# Minibinder design against a DUF4440 domain-containing protein from Oesophagostomum dentatum

Target sequence: MSPSEEAKTVIKPLFDDYTKHMKDHELDKAAEHLDPNFVAVRVGKKAIFGREQLKKEFEESIEEYGKATSSEVTEEEYVMVGDFAVVKGHFEATSEKKGVVKGKFTQIWRKHGDTYLLLHDEVDLA

Starting binder: MKKLTAKELIDLIFKFQLKSINLEFDDSEEEQKFLSKGLGKSAKLFRMAIEYAESDGDDDKLHKEILKEISKIKENFEKEKKELKKKK

Folding the sequences together gives this model.
Amino acid sequence: MSPSEEAKTVIKPLFDDYTKHMKDHELDKAAEHLDPNFVAVRVGKKAIFGREQLKKEFEESIEEYGKATSSEVTEEEYVMVGDFAVVKGHFEATSEKKGVVKGKFTQIWRKHGDTYLLLHDEVDLA
Amino acid sequence: MKKLTAKELIDLIFKFQLKSINLEFDDSEEEQKFLSKGLGKSAKLFRMAIEYAESDGDDDKLHKEILKEISKIKENFEKEKKELKKKK
Repeated sequence: MSPSEEAKTVIKPLFDDYTKHMKDHELDKAAEHLDPNFVAVRVGKKAIFGREQLKKEFEESIEEYGKATSSEVTEEEYVMVGDFAVVKGHFEATSEKKGVVKGKFTQIWRKHGDTYLLLHDEVDLA
Repeated sequence: MKKLTAKELIDLIFKFQLKSINLEFDDSEEEQKFLSKGLGKSAKLFRMAIEYAESDGDDDKLHKEILKEISKIKENFEKEKKELKKKK
């Protein structure tokens, strides 16, 4: 099994569960995936640290963009680097207030015992 | 300069990211923008380290470039932090 296939096997269930909870606005469940040192970055705009700031930023994003009426992640790439598993990809979402929003993302998950927790979530909007 | 594995490079970049967060975790909008800029620069390093890992750690040229970029970014971060504090 290649490192990329190993990373996908390990991380895709976690990535999908996190993403689903975020889409469904189940923020407490999404937050269960977060490393204690979690950082989210919107490149060139802002950074947040931790679970509470993530929830606040998500709610502010909904107010700014409205809810996503559709979303798609494409060109997913998985890389295993020691105790880190990285997923990169492109996304496109249709927002209620700002139309089509596109960008790239990079997530770094760090091993904690038998699971991984999301340590870094970076979004670079087009 | 020691040759590091891809894992060690990612650990080094993450330690820099944490240092950035701990030094600049303040409520002001100006400091949040400074933090975001620094974390954006660390994201470039992560992408380079991932590329190095994909070469199975055999790209000595890329390894040197990553270490050089880490040093440059750390130096610029400290300089910009000092300038931010002067404006306060």

All structures and outcomes here come from structure prediction and have not been tested experimentally.

## Round 1: K7A+Q32D+R47W

This combination was disfavored by the calculation relative to the starting binder, which remained the parent (the best design so far). It removed positive charges from both of the binder's first two helices, but neither design could be placed reliably on the target, so no contact explained the result.

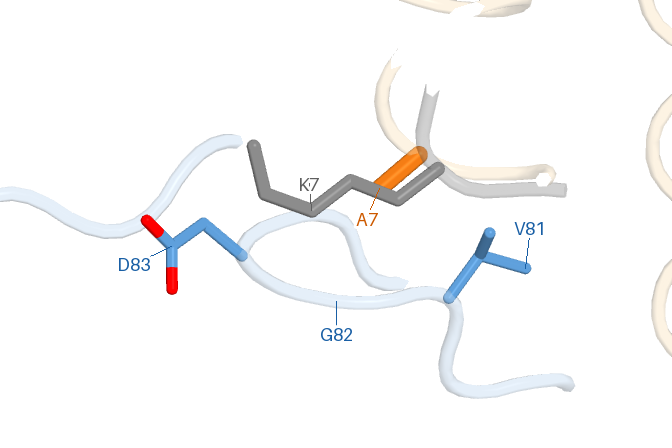
K7A near target Val81, Gly82 and Asp83, with the old side chain gray, the new one orange and target residues blue. Throughout, dashed lines are the polar contacts of just the one model drawn; the text follows the consensus of the predictions, so the two can differ.

## Round 2: Q17K

Computed binding went down with Q17K. The mutation put a positive charge on the first helix, but the binding mode stayed unresolved and offered no explanation.

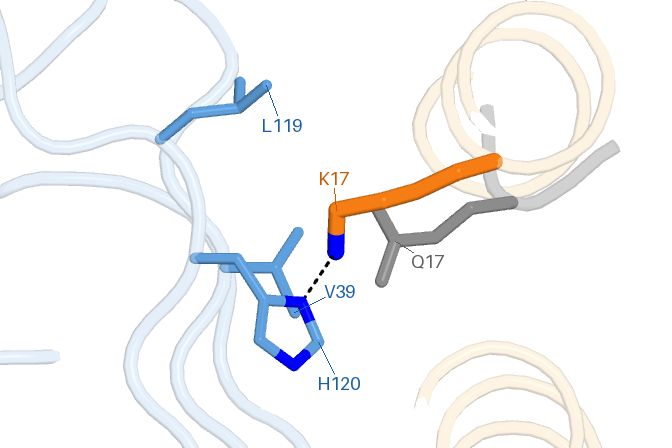
Q17K with target Val39, Leu119 and His120.

## Round 3: Q17F+L35Q

This pair left predicted binding about the same. An aromatic ring on the first helix and a polar amide on the second still produced no dependable complex, and neither was kept.

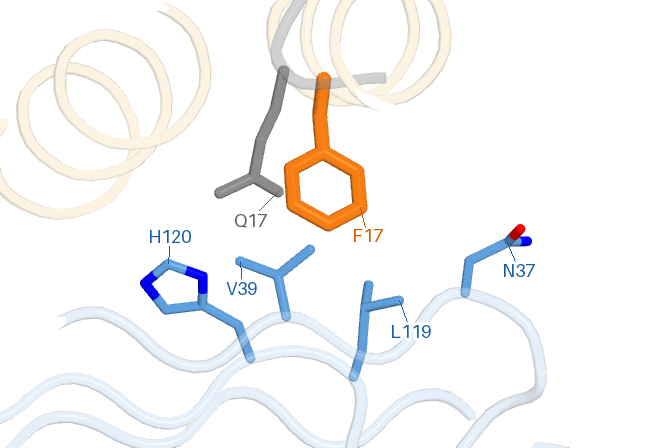
Q17F beside target Asn37, Val39, Leu119 and His120.

## Round 4: Q17N+Q32R+I50V

These mutations were predicted to impair binding. They shortened two side chains and added a positive charge, but with the binder's placement still uncertain, the cause was unclear.

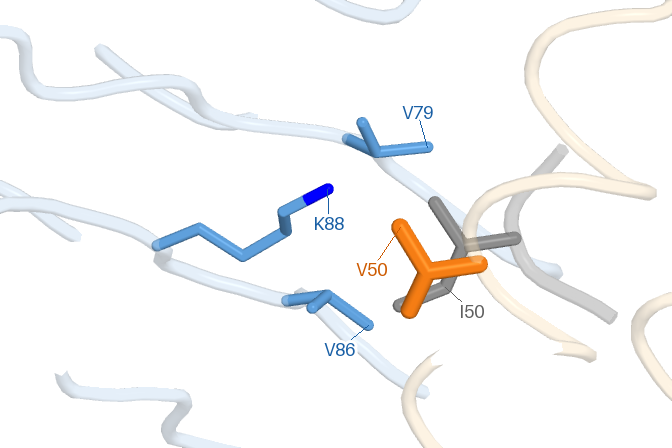
I50V near target Val79, Val86 and Lys88.

## Round 5: F14L+Q32N

The calculation favored F14L+Q32N, which became the parent. The binder now had a defined position, with Leu14 on its first helix against target Leu119, while Asn32 on the second made no lasting contact. Leucine may have fitted this hydrophobic spot better than the larger phenylalanine, though neither mutation was tried alone.

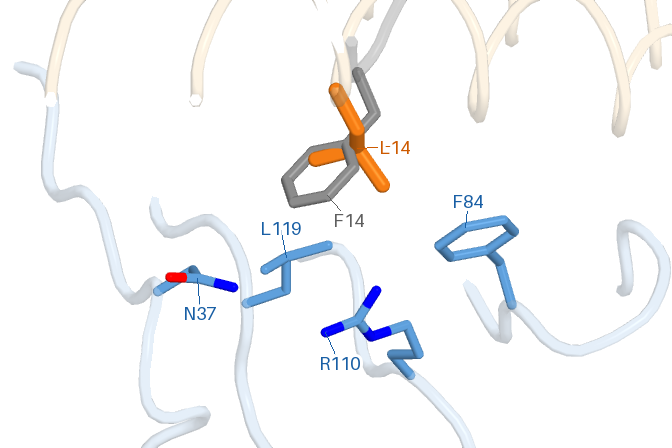
F14L among target Asn37, Phe84, Arg110 and Leu119.

## Round 6: R47A

R47A was expected to reduce affinity sharply. Arg47, on the binder's second helix, had lain against target Glu122 and formed a salt bridge with it. Alanine has neither the reach nor the charge for this, which probably explained why the complex became uncertain.

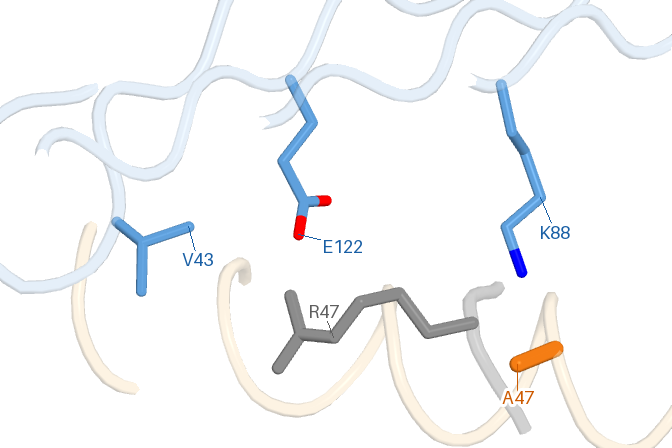
R47A with target Val43, Lys88 and Glu122.

## Round 7: L18P

Computed binding fell steeply with L18P. Binder Leu18 had rested on target Asn37, and the variant had no reliable placement. Proline lacks the backbone NH needed for helical hydrogen bonding, so distortion of the first helix may have mattered more than the contact itself.

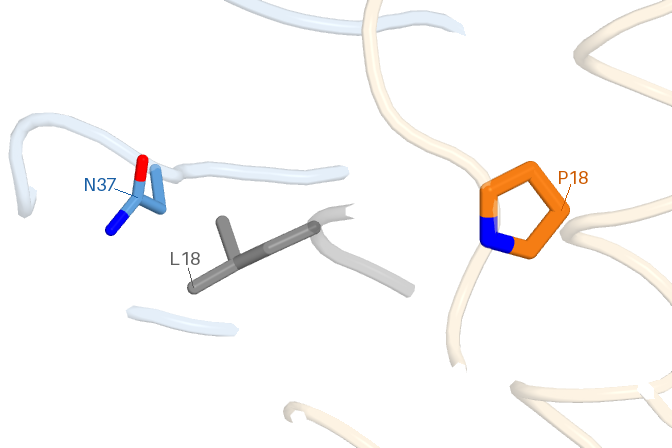
L18P laid onto the parent's pose, beside target Asn37.

## Round 8: I50N

The calculation strongly disfavored I50N. Ile50, on the binder's second helix, had covered Val86 and Ile108 on the target's strands. A polar amide is probably a poor partner for those hydrocarbon side chains, and the binding mode was no longer resolved.

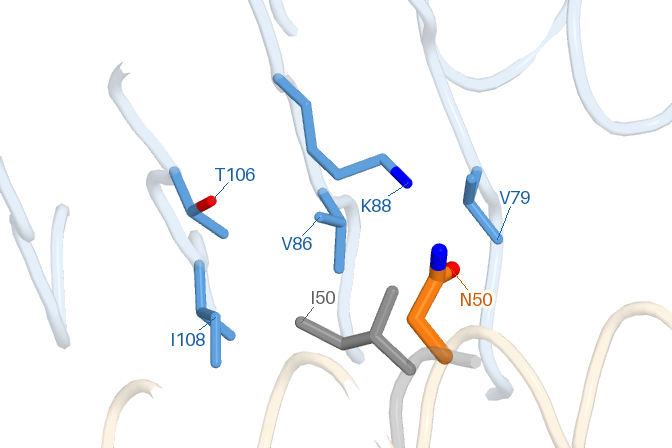
I50N overlaid on the parent's pose, with target Val79, Val86, Lys88, Thr106 and Ile108.

## Round 9: L18Q+L39V

This pair was predicted to diminish binding. Binder Gln18 still met target Asn37, but shortening binder Leu39 gave up target Val39 and retained only Ala47. Binder Ala43, Arg47 and Ile50 also lost packing with target Val41, Glu122 and Ile108, respectively. New contacts, including a hydrogen bond from binder Gln17 to target His120, apparently did not compensate.

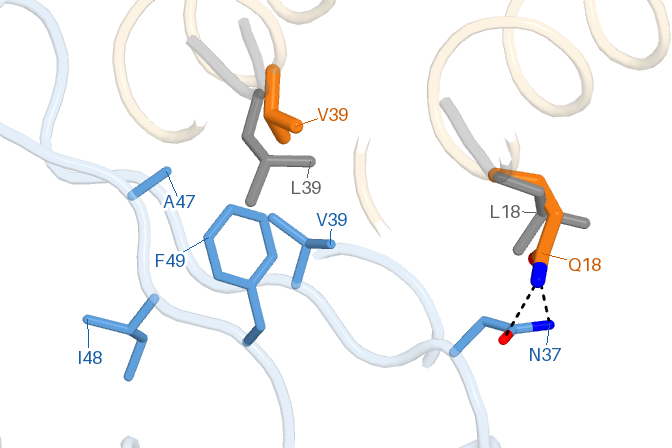
L39V and L18Q with target Asn37, Val39, Ala47, Ile48 and Phe49.

## Round 10: Q17R+A53Q+E54D

Together these were expected to reduce affinity greatly. In the parent, Gln17 had grazed target Asn37 and Val39, and Ala53 had met target Val81. Binder Glu54 had lain on target Val79 and paired with Lys88, despite nearby Glu77. The variant could not be placed reliably. Crowding at 17 or 53, or an aspartate too short for the salt bridge, could each have contributed.

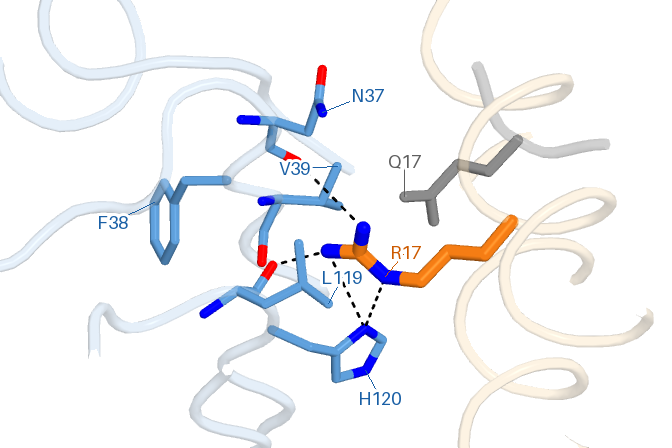
Q17R near target Asn37, Phe38, Val39, Leu119 and His120.

## Round 11: I50A

I50A was predicted to impair binding severely, and no dependable complex remained. Alanine is nonpolar and suits a helix, but was probably too small to cover target Val86 and Ile108. Taken with I50N, this suggested that the position needed both bulk and hydrophobicity.

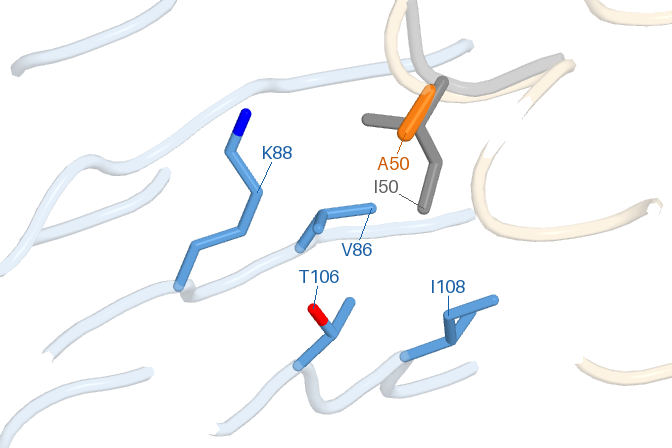
I50A laid onto the parent's pose, with target Val86, Lys88, Thr106 and Ile108.

## Round 12: L18N+I21Y+I50V

Computed binding dropped far below the parent's. The mutations altered the binder's contacts with target Asn37 (Leu18), Phe49 (Ile21), and Val86 and Ile108 (Ile50), and its placement became uncertain. The result fitted a need for bulk at 50, but could not be assigned to valine alone.

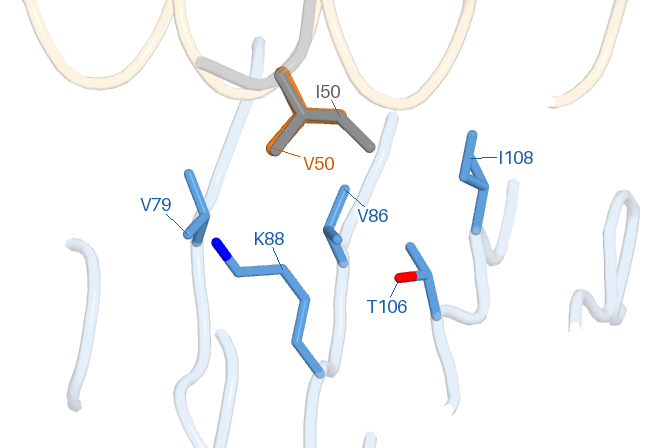
I50V overlaid on the parent's pose, with target Val79, Val86, Lys88, Thr106 and Ile108.

## Round 13: I10F

I10F was predicted to boost binding substantially and was carried forward. Ile10, on the binder's first helix, had touched target Val81 and Phe84. Phenylalanine kept both and extended to Val86 and Ile108, probably filling the hydrophobic patch more completely.

Elsewhere, binder Lys7 gained a salt bridge with target Asp83 and Leu39 reached target Ile48. The gain came even though binder Asp11 approached the like charge of Asp83, and binder Phe46 and Ala53 lost target His120 and Val81, respectively.

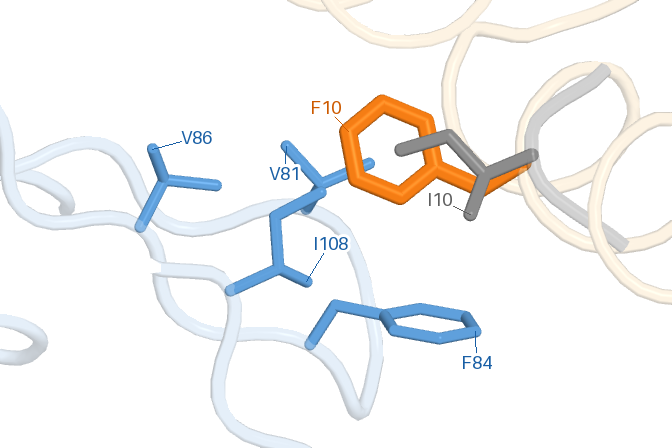
I10F with target Val81, Phe84, Val86 and Ile108.

## Round 14: K7E+G40F

Expected affinity hardly moved, and the parent stood. Binder Glu7 traded the Asp83 salt bridge for a hydrogen bond to that target residue's backbone and contact with Val81, Gly82 and Phe84, while bringing like charges together. Binder Gly40 had only brushed target Ala47, whereas Phe40 spread over Val41, Lys45, Lys46 and Ala47. Binder Ser36 lost its hydrogen bond to the Ala47 backbone, so gains and losses may have cancelled.

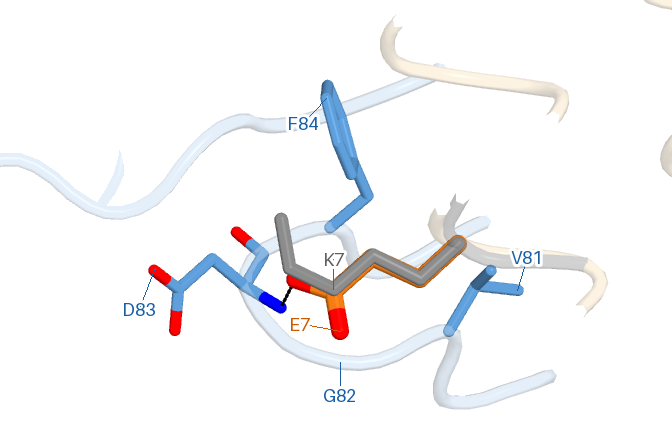
K7E beside target Val81, Gly82, Asp83 and Phe84.

## Round 15: I21Y

The calculation disfavored I21Y. Ile21, on the binder's first helix, had rested against target Phe49, but tyrosine found no stable partner, and binder Ile50 lost target Ile108. The larger ring apparently fitted less well than a compact aliphatic group.

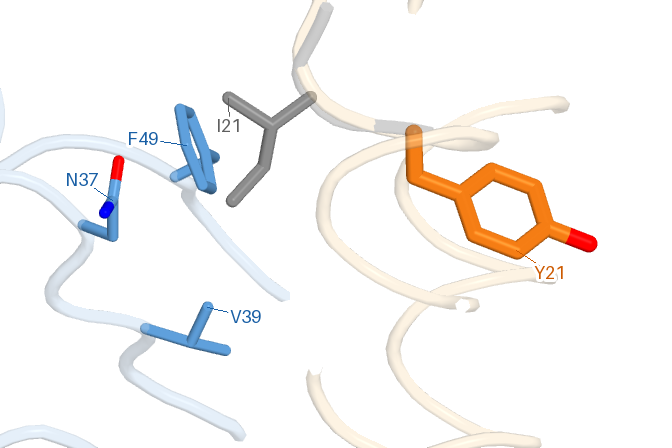
I21Y near target Asn37, Val39 and Phe49.

## Round 16: S36E+G38S+G40F

These second-helix mutations were expected to enhance affinity and gave the new parent. Binder Phe40 covered target Val41 and the stretch from Gly44 to Ala47. Binder Glu36 preserved serine's hydrogen bond to the Ala47 backbone and added contact with target Lys46 and Ala47. Position 38 stayed off the interface, though replacing glycine may have steadied the helix. Since G40F had brought no net gain alongside K7E, the credit belonged to the combination.

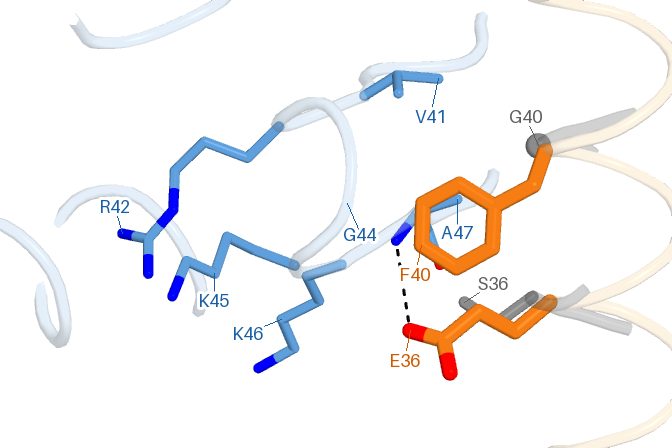
G40F and S36E with target Val41, Arg42, Gly44, Lys45, Lys46 and Ala47.

## Round 17: K7E+L12M+F34L

Computed binding was essentially unchanged, so these were not kept. Binder Glu7 again exchanged the salt bridge for packing and a backbone hydrogen bond around target Asp83. The repulsion it introduced may have been offset as binder Asp11 ceased to lie near Asp83. Binder positions 12 and 34 made no persistent target contact before or after.

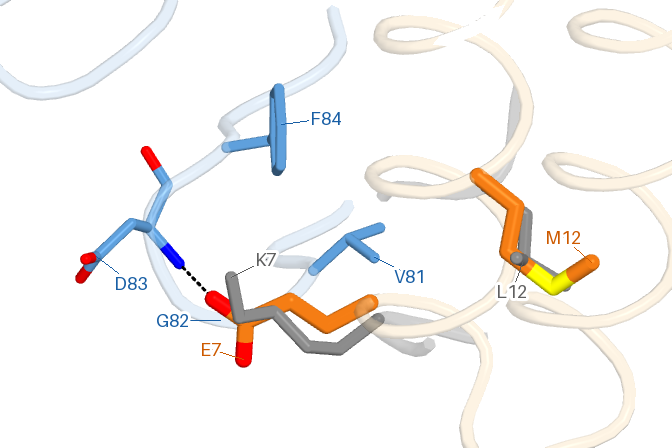
K7E and L12M, with target Val81, Gly82, Asp83 and Phe84.

## Round 18: K7L+L14V

The calculation showed no clear preference between this pair and the parent, which was retained. Binder Leu7 gave up the salt bridge but lay against target Val81, Gly82 and Phe84. Binder Val14 kept Phe84 while losing Leu14's reach to target Arg110 and Leu119. The new packing, including binder Phe46 on target His120, may have balanced those losses.

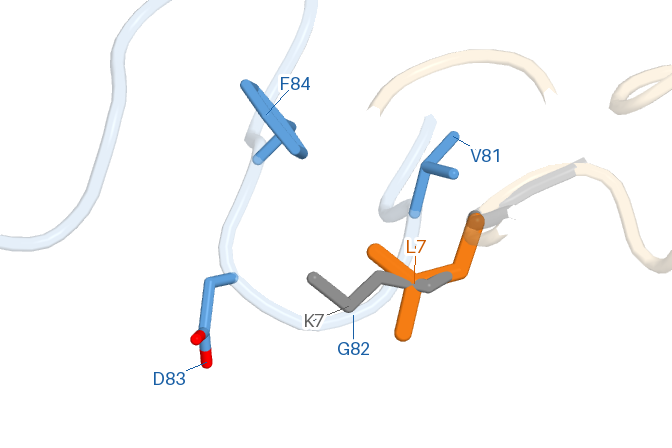
K7L near target Val81, Gly82, Asp83 and Phe84.

## Round 19: K7E+L18I+L23I

Predicted affinity stayed level with the parent's. Binder Glu7 repeated its earlier trade, Ile18 maintained the contact with target Asn37, and loop position 23 remained off the interface. Binder Gln17 gained a hydrogen bond to the Asn37 backbone and Phe46 touched target His120, without net benefit.

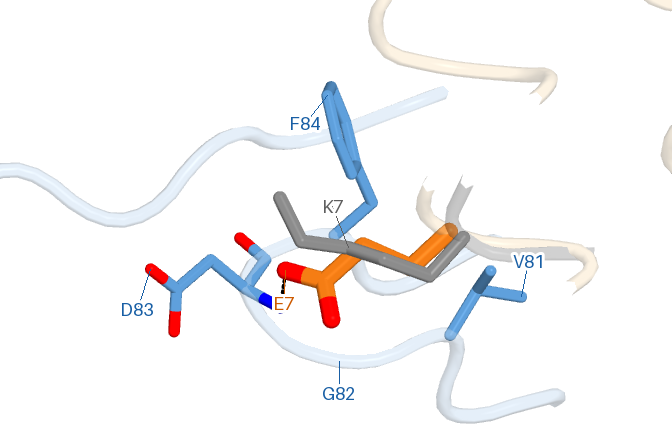
K7E with target Val81, Gly82, Asp83 and Phe84.

## The best design and what the target wants

The round 16 design, carrying I10F+F14L+Q32N+S36E+G38S+G40F, was the best overall. It had a confidently modelled interface and was predicted to bind far better than the starting binder.

Final binder: MKKLTAKELFDLILKFQLKSINLEFDDSEEENKFLEKSLFKSAKLFRMAIEYAESDGDDDKLHKEILKEISKIKENFEKEKKELKKKK

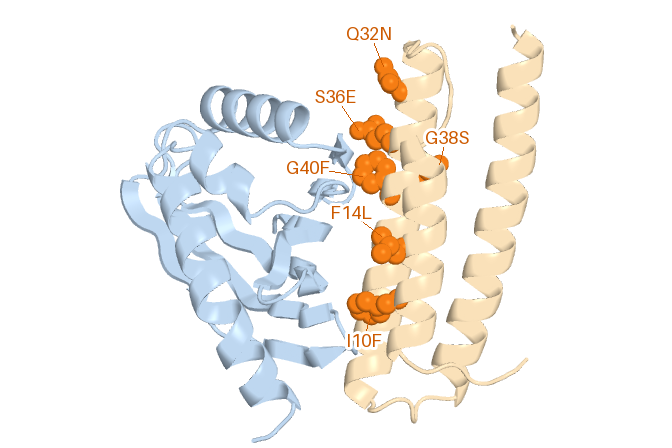
The whole final complex, with the target pale blue, the binder pale orange and side chains that differ from the start as orange spheres.

The predictions favored two helices covering the hydrophobic face of the target's strands. The clearest preferences were for an aromatic ring at binder position 10, spanning target Val81, Phe84, Val86 and Ile108, and a bulky aliphatic residue at 50, sharing Val86 and Ile108. Single mutations also supported binder Arg47 opposite target Glu122 and Ile21 against target Phe49.

Evidence from combinations favored binder Leu14 near target Leu119, Leu39 reaching target Val39, and Phe40 with Glu36 along target Lys45 to Ala47. Binder Glu54 supplied a salt bridge to target Lys88, although its value was never isolated. Position 7 appeared flexible, accepting lysine, glutamate or leucine in the combinations tried.

The calculations argued against a small or polar residue at binder position 50, removing the arginine at 47, proline at 18 and tyrosine at 21. No replacement of binder Gln17 appeared in a favored design.